# Nanobody recognition of a DUF4843 domain-containing protein

The surface covered by this nanobody lies on a DUF4843 domain-containing protein from Bacteroidales. It combines a short strand and its adjoining loop, an aromatic patch, and a rim of charged and polar side chains. Every statement about binding below derives from computed structures, and neither the structures nor the outcomes have been measured.

Target sequence: MKKMTIILSFLTCVLLSSTCEKDKDKHDLIMFTNNSSELIYVRGSWEYPDTAINFSNPALAGDFYKVAANTSDDPLRLQDTYEGRFEQFEKVMVFVFDAQVLETTPWDTVKAKYLVLKRYDLSLQDLESMNWTITYP

Starting nanobody: EVQLVESGGGLVQPGGSLRLSCAASGYINNDYIMGWYRQAPGKGREFVAAIIFVDRISYADSVKGRFTISRDNSKNTVYLQMNSLRAEDTAVYYCAADNPFRRDYLYWGQGTQVTVSS

This is the structural model for those sequences.
């Protein structure tokens, strides 16, 4: 279980020199709960306010972006923290795609027709209010 | 910009082994999804294996148990260990890199030929 610790606790970790627990109040992931009956792909982006699909097809990355029907997963995990990223970015965008569409439709068509089931545009405050969990739909 | 160079391909008999390397010219950190794809003559490019971070790995069903992907960030390199090779593994193998949160295009290497033949 990861634990986020405030700056003062970081000072006590310096004596260990190798690793410190993350701050208790900091988050490196957003849980994604798929309450639908469909397999979906979930992909994050820091390009807000540019809402275009400017990334590669999520289906090309094996299972990393998949969230199965009626399950939860963490396709939005970072190496660092969302709090740190929000120092530079206003919102994270989270795109939801139907898996059948992504697996059978040319990517240029998906982009041009904007075949997105849902997009969340989330600030740090939004994520705090959602307890760091997105529930789709 | 990331440039990827594959190496380690060649001719091998069925049941043999090869180790592919993918050297990157830019910094690739654990945030990049690094993957291997292959394309046989007359077929589309298919997913083989991918790794993100040090511990999240995905394999195509056709290679599970035979192929192992790994990365060495100190060498900026991703590997594909291919064991128990079969004729149907014959293809050009491509390394690819994708940043899962940015607008970077999917980067591809030039490919390395793997031929499994007696």
């Amino acid at each position: 279980m990861k634990k986020m610790t405030i700056i003062l606790s970081f000072l006590t970790c310096v004596l260990l020199s190798s690793t410190c627990e993350k701050d208790k109040d900091k988050h490196d992931l957003i849980m994604f709960t798929n309450n639908s009956s469909e397999l979906i792909y979930v992909r994050g982006s820091w390009e807000y306010p540019d809402t275009a699909i400017n990334f590669s097809n999520p289906a090309l990355a094996g299972d990393f972006y998949k969230v199965a029907a009626n399950t939860s997963d963490d396709p939005l995990r970072l190496q660092d923290t969302y709090e740190g990223r929000f120092e530079q970015f206003e919102k994270v965008m989270v795109f939801v795609f139907d898996a059948q569409v992504l697996e059978t439709t040319p990517w240029d068509t998906v982009k041009a027709k904007y075949l997105v089931l849902k997009r969340y545009d989330l600030s740090l405050q939004d994520l705090e209010s959602m307890n760091w969990t997105i529930t789709y739909p | 910009e990331v440039q990827l160079v594959e190496s380690g391909g060649g001719l091998v008999q069925p049941g043999g082994s090869l180790r592919l390397s993918c050297a990157a010219s830019g910094y690739i950190n654990n945030d990049y999804i690094m993957g291997w794809y292959r394309q046989a003559p007359g077929k589309g490019r298919e997913f083989v294996a991918a790794i993100i971070f040090v511990d999240r790995i995905s394999y195509a069903d056709s290679v599970k148990g035979r192929f192992t992907i790994s990365r060495d960030n100190s060498k900026n390199t991703v590997y594909l260990q291919m064991n128990s090779l079969r004729a149907e593994d014959t293809a050009v193998y491509y390394c690819a890199a994708d940043n899962p949160f940015r607008r970077d295009y999917l980067y591809w290497g030039q490919g390395t030929q793997v031929t499994v033949s007696s």

Numbering runs sequentially along each chain rather than following an antibody scheme. In the starting model, the binder's CDR3 follows the target from Arg43 to Glu47, CDR2 covers target Phe64, and CDR1 reaches target Gln79 and Arg85. Each round makes substitutions in the binder and compares the result with the running best, initially the starting design.

## CDR3 and the rim around target Gln79

Round 1 combines Phe53→Tyr + Asp98→Thr + Arg103→Lys. In CDR2, Phe53 rests against target Arg77, Leu78 and Gln79. In CDR3, Asp98 pairs with target Arg43 and hydrogen-bonds to Ser56, while Arg103 forms salt bridges with target Glu47 and Asp50. By the model, the variant is far less likely to bind. It has no reliable placement, so new contacts cannot be read. Disturbed charge pairing is a plausible cause, though no single substitution can be blamed.

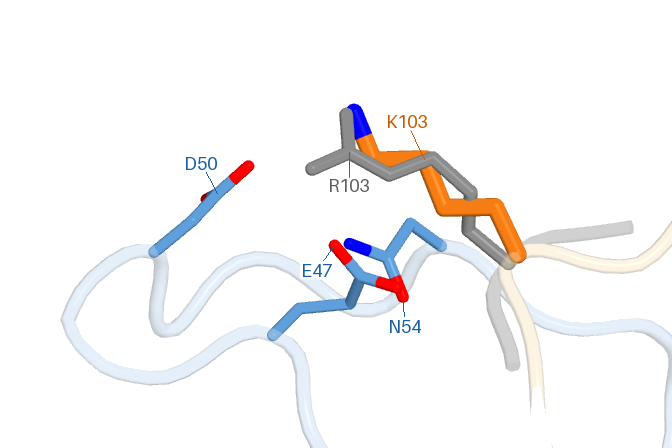
Arg103→Lys beside target Glu47, Asp50 and Asn54, with the old side chain gray, the new one orange and target residues blue, as in every close-up. Here and below, any dashes link polar atoms that lie close in one sampled model; the discussion ignores those that don't recur across predictions.

Round 2 tests Asp31→Leu + Phe53→Glu + Arg102→Gln. Asp31, in CDR1, pairs with target Arg85, and Phe53 covers the same rim as before. Arg102, in CDR3, lies against target Trp46 and Phe89 and pairs with Glu47. The predicted effect is strongly negative, and the complex is again too uncertain to interpret. Neither leucine nor glutamine can form a salt bridge, which may contribute.

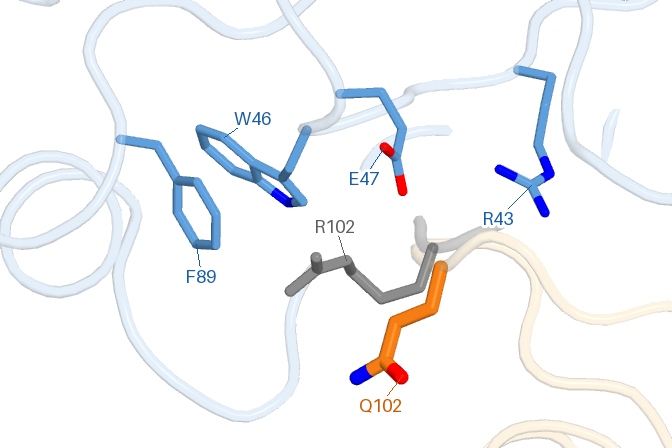
Arg102→Gln with target Arg43, Trp46, Glu47 and Phe89.

Round 3 introduces Phe53→Pro + Pro100→Ala + Phe101→Trp. Besides the rim contact of Phe53, this involves Pro100, which touches target Tyr65, and Phe101, which sits among target Gly44, Trp46, Leu76, Leu78 and Val92. The combination is expected to enhance affinity greatly and becomes the running best.

Trp101 occupies much the same pocket, without the Val92 contact, and keeps the backbone hydrogen bond to target Trp46. Ala100 leaves target Tyr65 but retains its backbone bond to Arg43. Pro53 only grazes target Gln79, while binder Val54 settles against target Arg77 and Gln79. The larger indole may fill the pocket better, or the exchanged prolines may reshape the loops favorably. Their contributions cannot be separated.

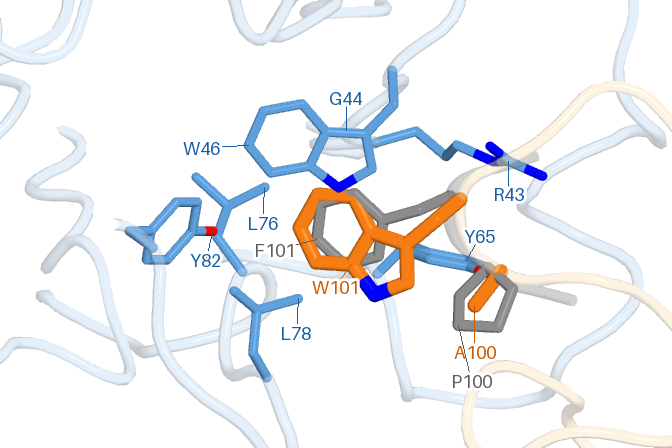
Phe101→Trp and Pro100→Ala among target Arg43, Gly44, Trp46, Tyr65, Leu76 and Leu78.

## The flanks of the binding loops

Round 4 makes Ser58→Asn + Asn99→His + Asp104→Gly. Ser58, in CDR2, hydrogen-bonds to the backbone of target Asp63 and touches Phe64. In CDR3, the backbone of Asn99 bonds to target Arg43, and Asp104 brushes target Asn54. The set is computed to be unfavorable. His99 preserves its backbone bond and Gly104 gains one to target Asn54, but Asn58 meets target Asp63 without hydrogen-bonding. Serine's short hydroxyl may suit this site better.

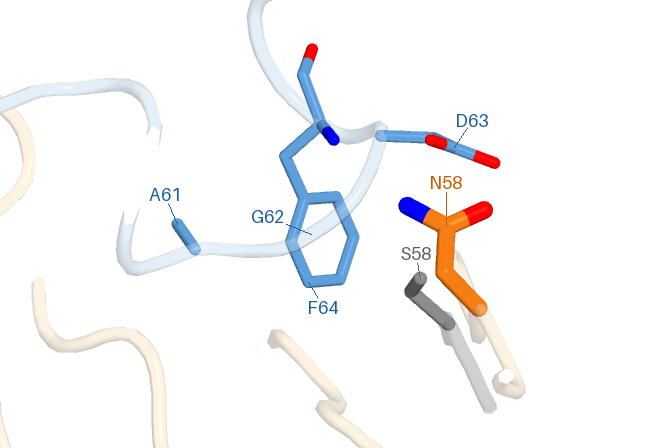
Ser58→Asn beside target Ala61, Gly62, Asp63 and Phe64.

Round 5 isolates Arg103→Ser, replacing the side chain that pairs with target Glu47 and Asp50. This is expected to reduce affinity. Serine keeps the backbone bond to target Glu47 and still touches Glu47 and Asn54, but the salt bridges disappear. This acidic patch apparently favors a positive partner.

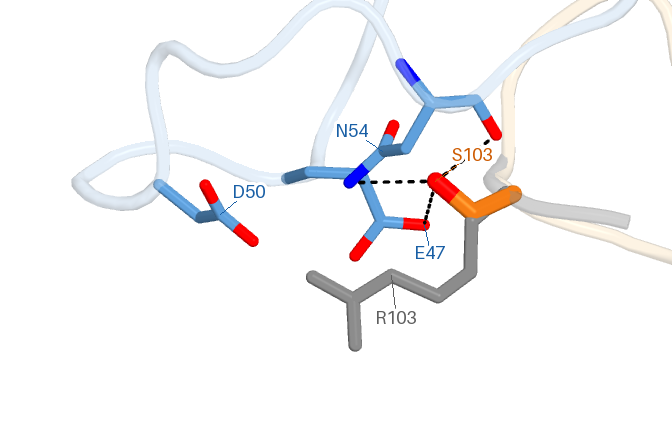
Arg103→Ser with target Glu47, Asp50 and Asn54.

In round 6, Asn30→Gly removes a CDR1 side chain that leans on target Gln79. The predicted effect is neutral, and the running best stands. Glycine makes only a glancing contact, while binder Pro53 comes to rest against target Gln79, perhaps compensating.

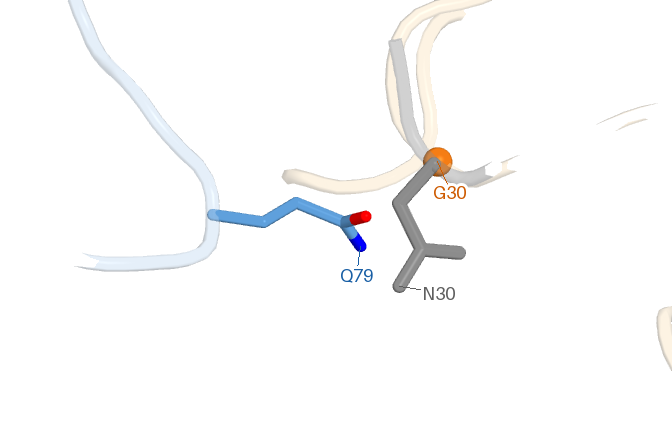
Asn30→Gly beside target Gln79.

## CDR2 and the patch around target Phe64

Round 7 makes the single substitution Ile52→Asp, at a CDR2 position lying against target Phe64. The variant is more likely to bind, by the model, and becomes the running best. Asp52 still touches that ring but forms no new bond to the target. Elsewhere, binder Arg103 loses its salt bridge to target Glu47, and binder Arg56 approaches the like-charged target Arg77. The contacts do not explain the gain, although a polar residue might suit a partly exposed site.

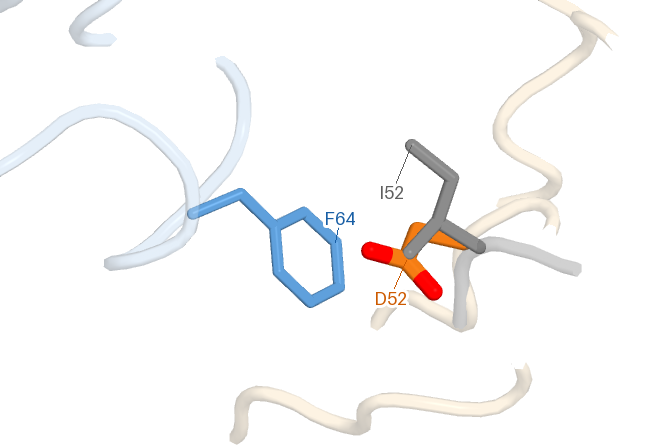
Ile52→Asp against target Phe64.

Round 8 combines Asp31→Gly + Arg56→Lys + Ile57→Leu. Asp31 pairs with target Arg85, and Ile57 skims target Phe64. Arg56 lies on that same ring and engages target Asp74 through a salt bridge and a hydrogen bond to its backbone. The result is computed to be highly unfavorable. Lys56 pairs with target Asp73 and Asp74 but lacks the backbone bond, Gly31 cannot pair with target Arg85, and Leu57 remains peripheral. Either loss could matter, suggesting that charge at position 56 is not enough to secure this region.

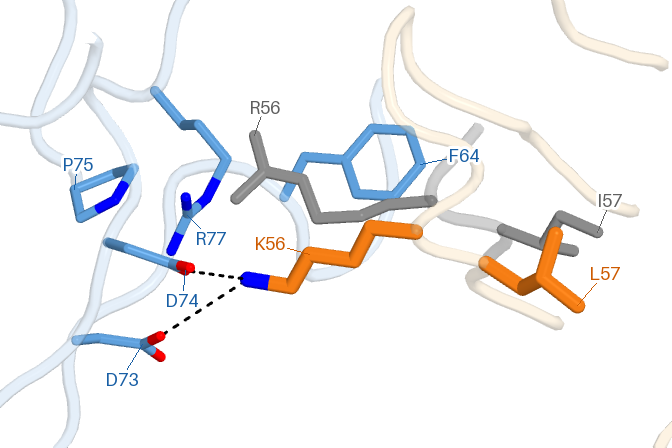
Arg56→Lys and Ile57→Leu near target Phe64, Asp73, Asp74, Pro75 and Arg77.

Round 9 tests Ile33→Leu + Asp52→Leu. Ile33, in CDR1, spans target Phe64 and Tyr65, while Asp52 touches only Phe64. The predicted effect is negative. Both leucines reach target Phe64, but the contact with Tyr65 is lost. Isoleucine's branching may fit position 33 better, and returning an aliphatic residue to position 52 may undo the gain of round 7.

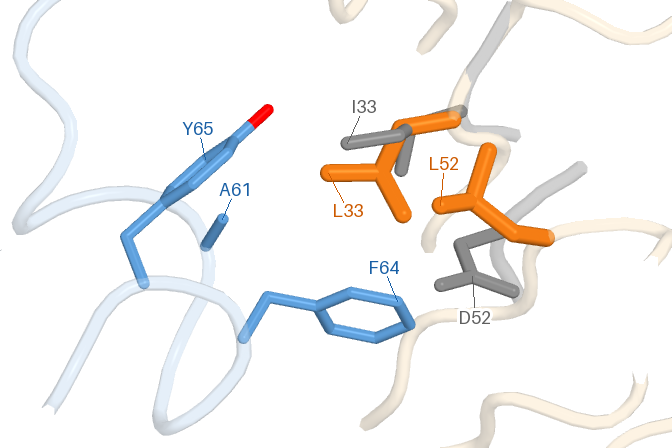
Ile33→Leu and Asp52→Leu beside target Ala61, Phe64 and Tyr65.

Round 10 pairs Asp52→Thr + Asp104→Gly. Asp52 adjoins target Phe64, and Asp104 now shares a backbone hydrogen bond with target Asn54 and rests on Phe55 and Ser56. Affinity is expected to stay about the same, so neither substitution is carried forward. Thr52 keeps the ring contact, and Gly104 keeps the backbone bond while leaving target Phe55 and Ser56. Unless opposing effects cancel, neither carboxylate is essential.

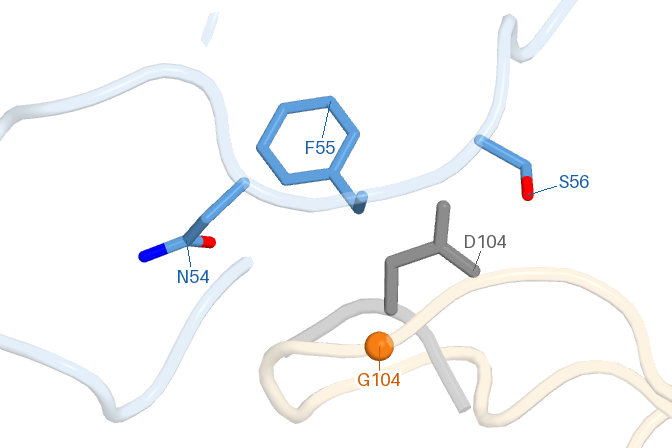
Asp104→Gly with target Asn54, Phe55 and Ser56.

Round 11 introduces Ala50→Gln + Ser58→Thr. Both CDR2 residues border target Phe64, and Ser58 also bonds to the backbone of target Asp63. The model makes this variant much less likely to bind and cannot place it with confidence. Threonine retains a hydroxyl, but both replacements add bulk, so crowding around the ring is a reasonable inference.

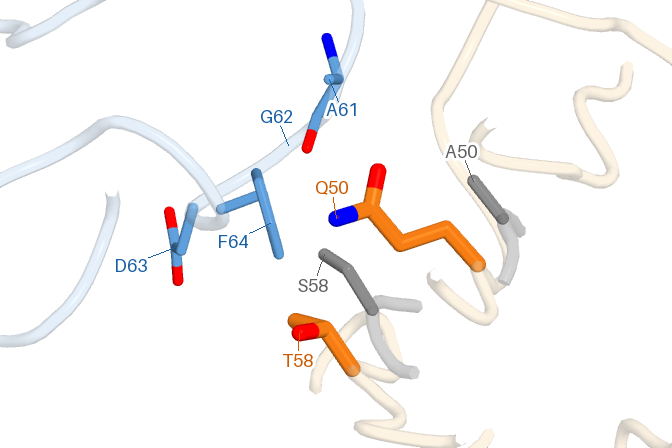
Ser58→Thr and Ala50→Gln beside target Ala61, Gly62, Asp63 and Phe64.

## CDR3 along the target from Arg43 to Ser56

Round 12 makes Asp98→Leu + Asn99→His + Trp101→Phe. Asp98 hydrogen-bonds to target Ser56, the Asn99 backbone bonds to target Arg43, and Trp101 occupies the pocket beside target Trp46. A large reduction in affinity is expected. Leu98 trades its hydrogen bond for contact with target Leu60, while His99 and Phe101 retain their predecessors' contacts. The smaller ring may fill the pocket less well, consistent with round 3, but either companion substitution could also be responsible.

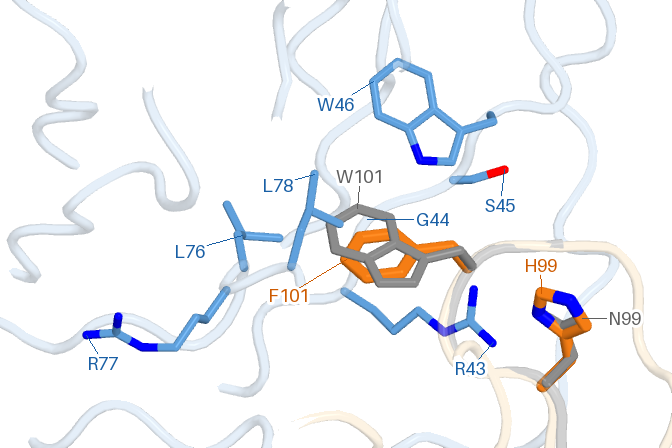
Trp101→Phe and Asn99→His with target Arg43, Gly44, Ser45, Trp46, Leu76 and Leu78.

Round 13 combines Ser58→Tyr + Asn99→Gly, altering the hydroxyl that bonds to target Asp63 and a residue whose backbone meets target Arg43. The predicted effect is sharply negative, with no dependable binding geometry. Tyrosine may be too large for position 58, or glycine may loosen CDR3.

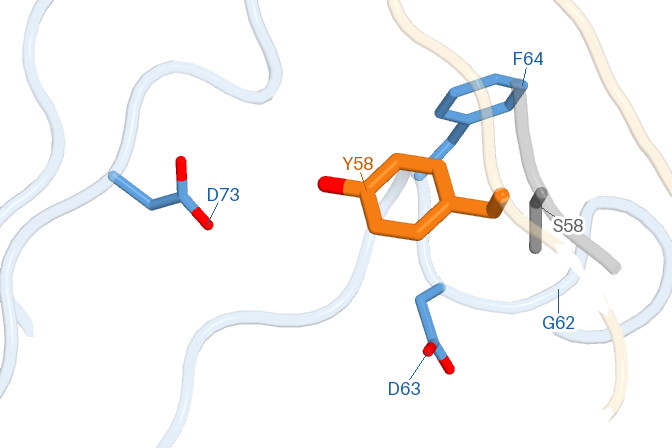
Ser58→Tyr near target Gly62, Asp63, Phe64 and Asp73.

Round 14 tests Asn30→Ser + Arg103→Ile. Asn30 touches target Gln79, while Arg103 pairs with target Asp50, touches Asn54 and bonds through its backbone to Glu47. The pair is computed to be very unfavorable, and the binder's position is unresolved. Since position 30 tolerated glycine, the likelier culprit is the uncharged, branched isoleucine facing the acidic patch.

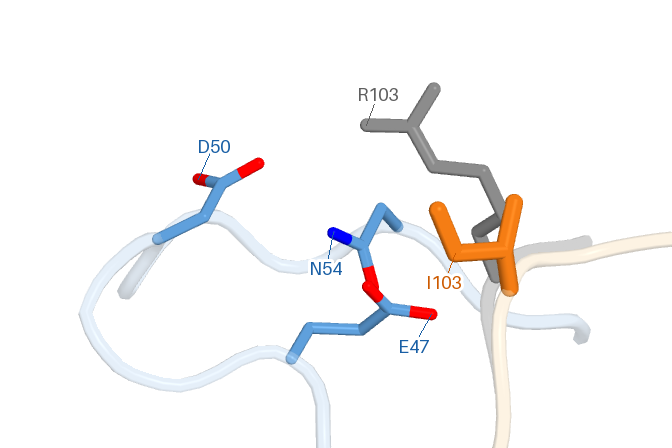
Arg103→Ile, with the variant laid onto the earlier design's pose, beside target Glu47, Asp50 and Asn54.

Round 15 makes Asp52→His + Arg103→Lys, changing a neighbor of target Phe64 and the partner of target Asp50. By the model, binding is about as likely as before, and the running best is retained. His52 stays against the ring. Lys103 touches target Glu47 and Asn54 and keeps the backbone bond, though it forms no salt bridge. A nearby positive charge may therefore suffice, which would make lysine an unlikely sole cause of the round 1 result.

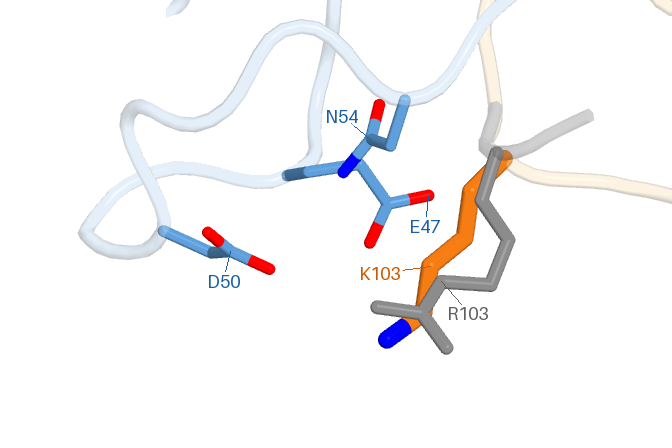
Arg103→Lys with target Glu47, Asp50 and Asn54.

Round 16 combines Asn30→Gly + Asp104→Gly, removing side chains that touch target Gln79 and target Phe55 and Ser56, respectively. The predicted effect is positive, and this variant becomes the running best.

Gly30 scarcely reaches target Gln79, and Gly104 keeps its backbone bond to target Asn54. The backbones of binder Arg102 and Leu106 gain bonds to target Arg43 and Ser56, respectively, and Arg103 regains target Glu47, although Asp98 loses its bond to target Ser56. Glycine may let CDR3 settle closer while removing a negative charge near an acidic surface. Each substitution appeared earlier without a gain, however, so the benefit seems to depend on context.

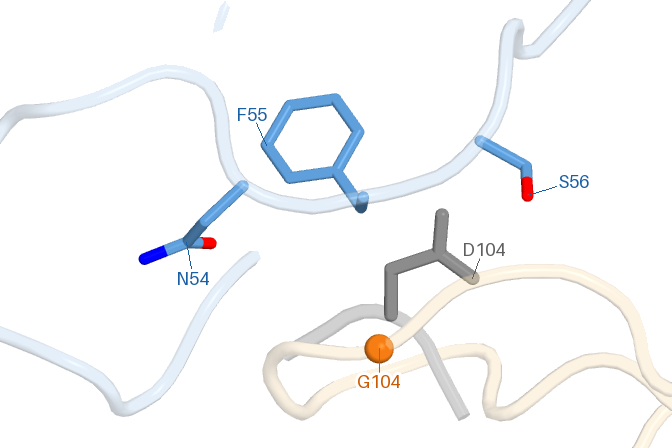
Asp104→Gly beside target Asn54, Phe55 and Ser56.

Round 17 isolates Arg103→Phe, where arginine once more pairs with target Glu47 and Asp50. The substitution is computed to be unfavorable. Phenylalanine retains the backbone bond and the contacts with target Glu47 and Asn54, but the salt bridges vanish, as do the new backbone bonds of binder Arg102 and Leu106. Together with the serine result, this suggests that bulk cannot replace charge here.

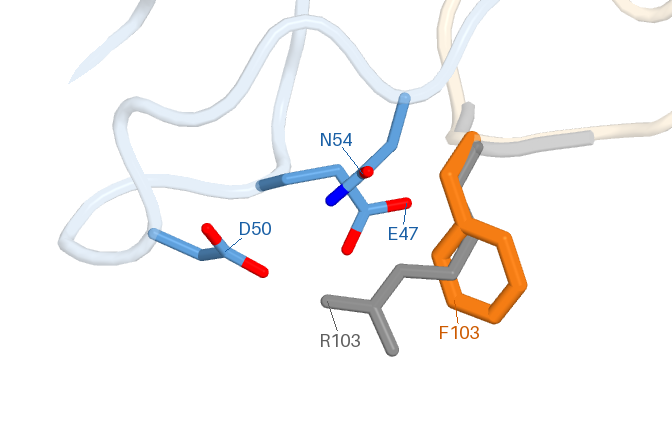
Arg103→Phe with target Glu47, Asp50 and Asn54.

## What this target wants from a binder

The best design overall comes from round 16 and carries Asn30→Gly + Ile52→Asp + Phe53→Pro + Pro100→Ala + Phe101→Trp + Asp104→Gly. Its interface is modelled with confidence, and it is predicted to be far more likely to bind than the starting nanobody.

Final nanobody: EVQLVESGGGLVQPGGSLRLSCAASGYINGDYIMGWYRQAPGKGREFVAAIDPVDRISYADSVKGRFTISRDNSKNTVYLQMNSLRAEDTAVYYCAADNAWRRGYLYWGQGTQVTVSS

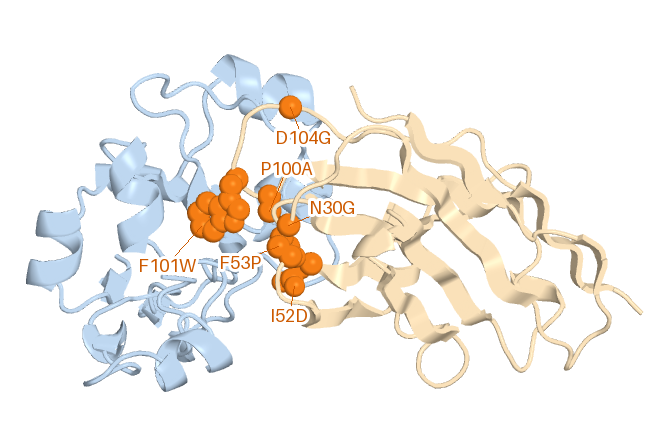
The final complex, with the target pale blue, the binder pale orange and side chains that differ from the start shown as orange spheres.

The predictions favor a CDR3 whose backbone bonds to target Arg43, Trp46, Glu47, Asn54 and Ser56. It presents a large aromatic at binder position 101 to the pocket lined by target Trp46, Leu76 and Leu78, with tryptophan favored in the company of Pro53 and Ala100. Binder Arg102 covers target Trp46 and Phe89, position 103 needs a positive charge facing target Glu47 and Asp50, and glycine suits position 104 when paired with Gly30.

Around target Phe64, the models favor small binder residues at 50 and 58, isoleucine at 33 and a polar residue at 52. They also support keeping binder Asp31 opposite target Arg85 and binder Arg56 opposite target Asp74. Apart from position 52, these preferences rest only on combined substitutions.

The changes to avoid, on these predictions, are uncharged residues at binder position 103, added bulk at 50 or 58, aliphatic residues at 52, and combinations that remove the charge of binder Asp31, Asp98 or Arg102.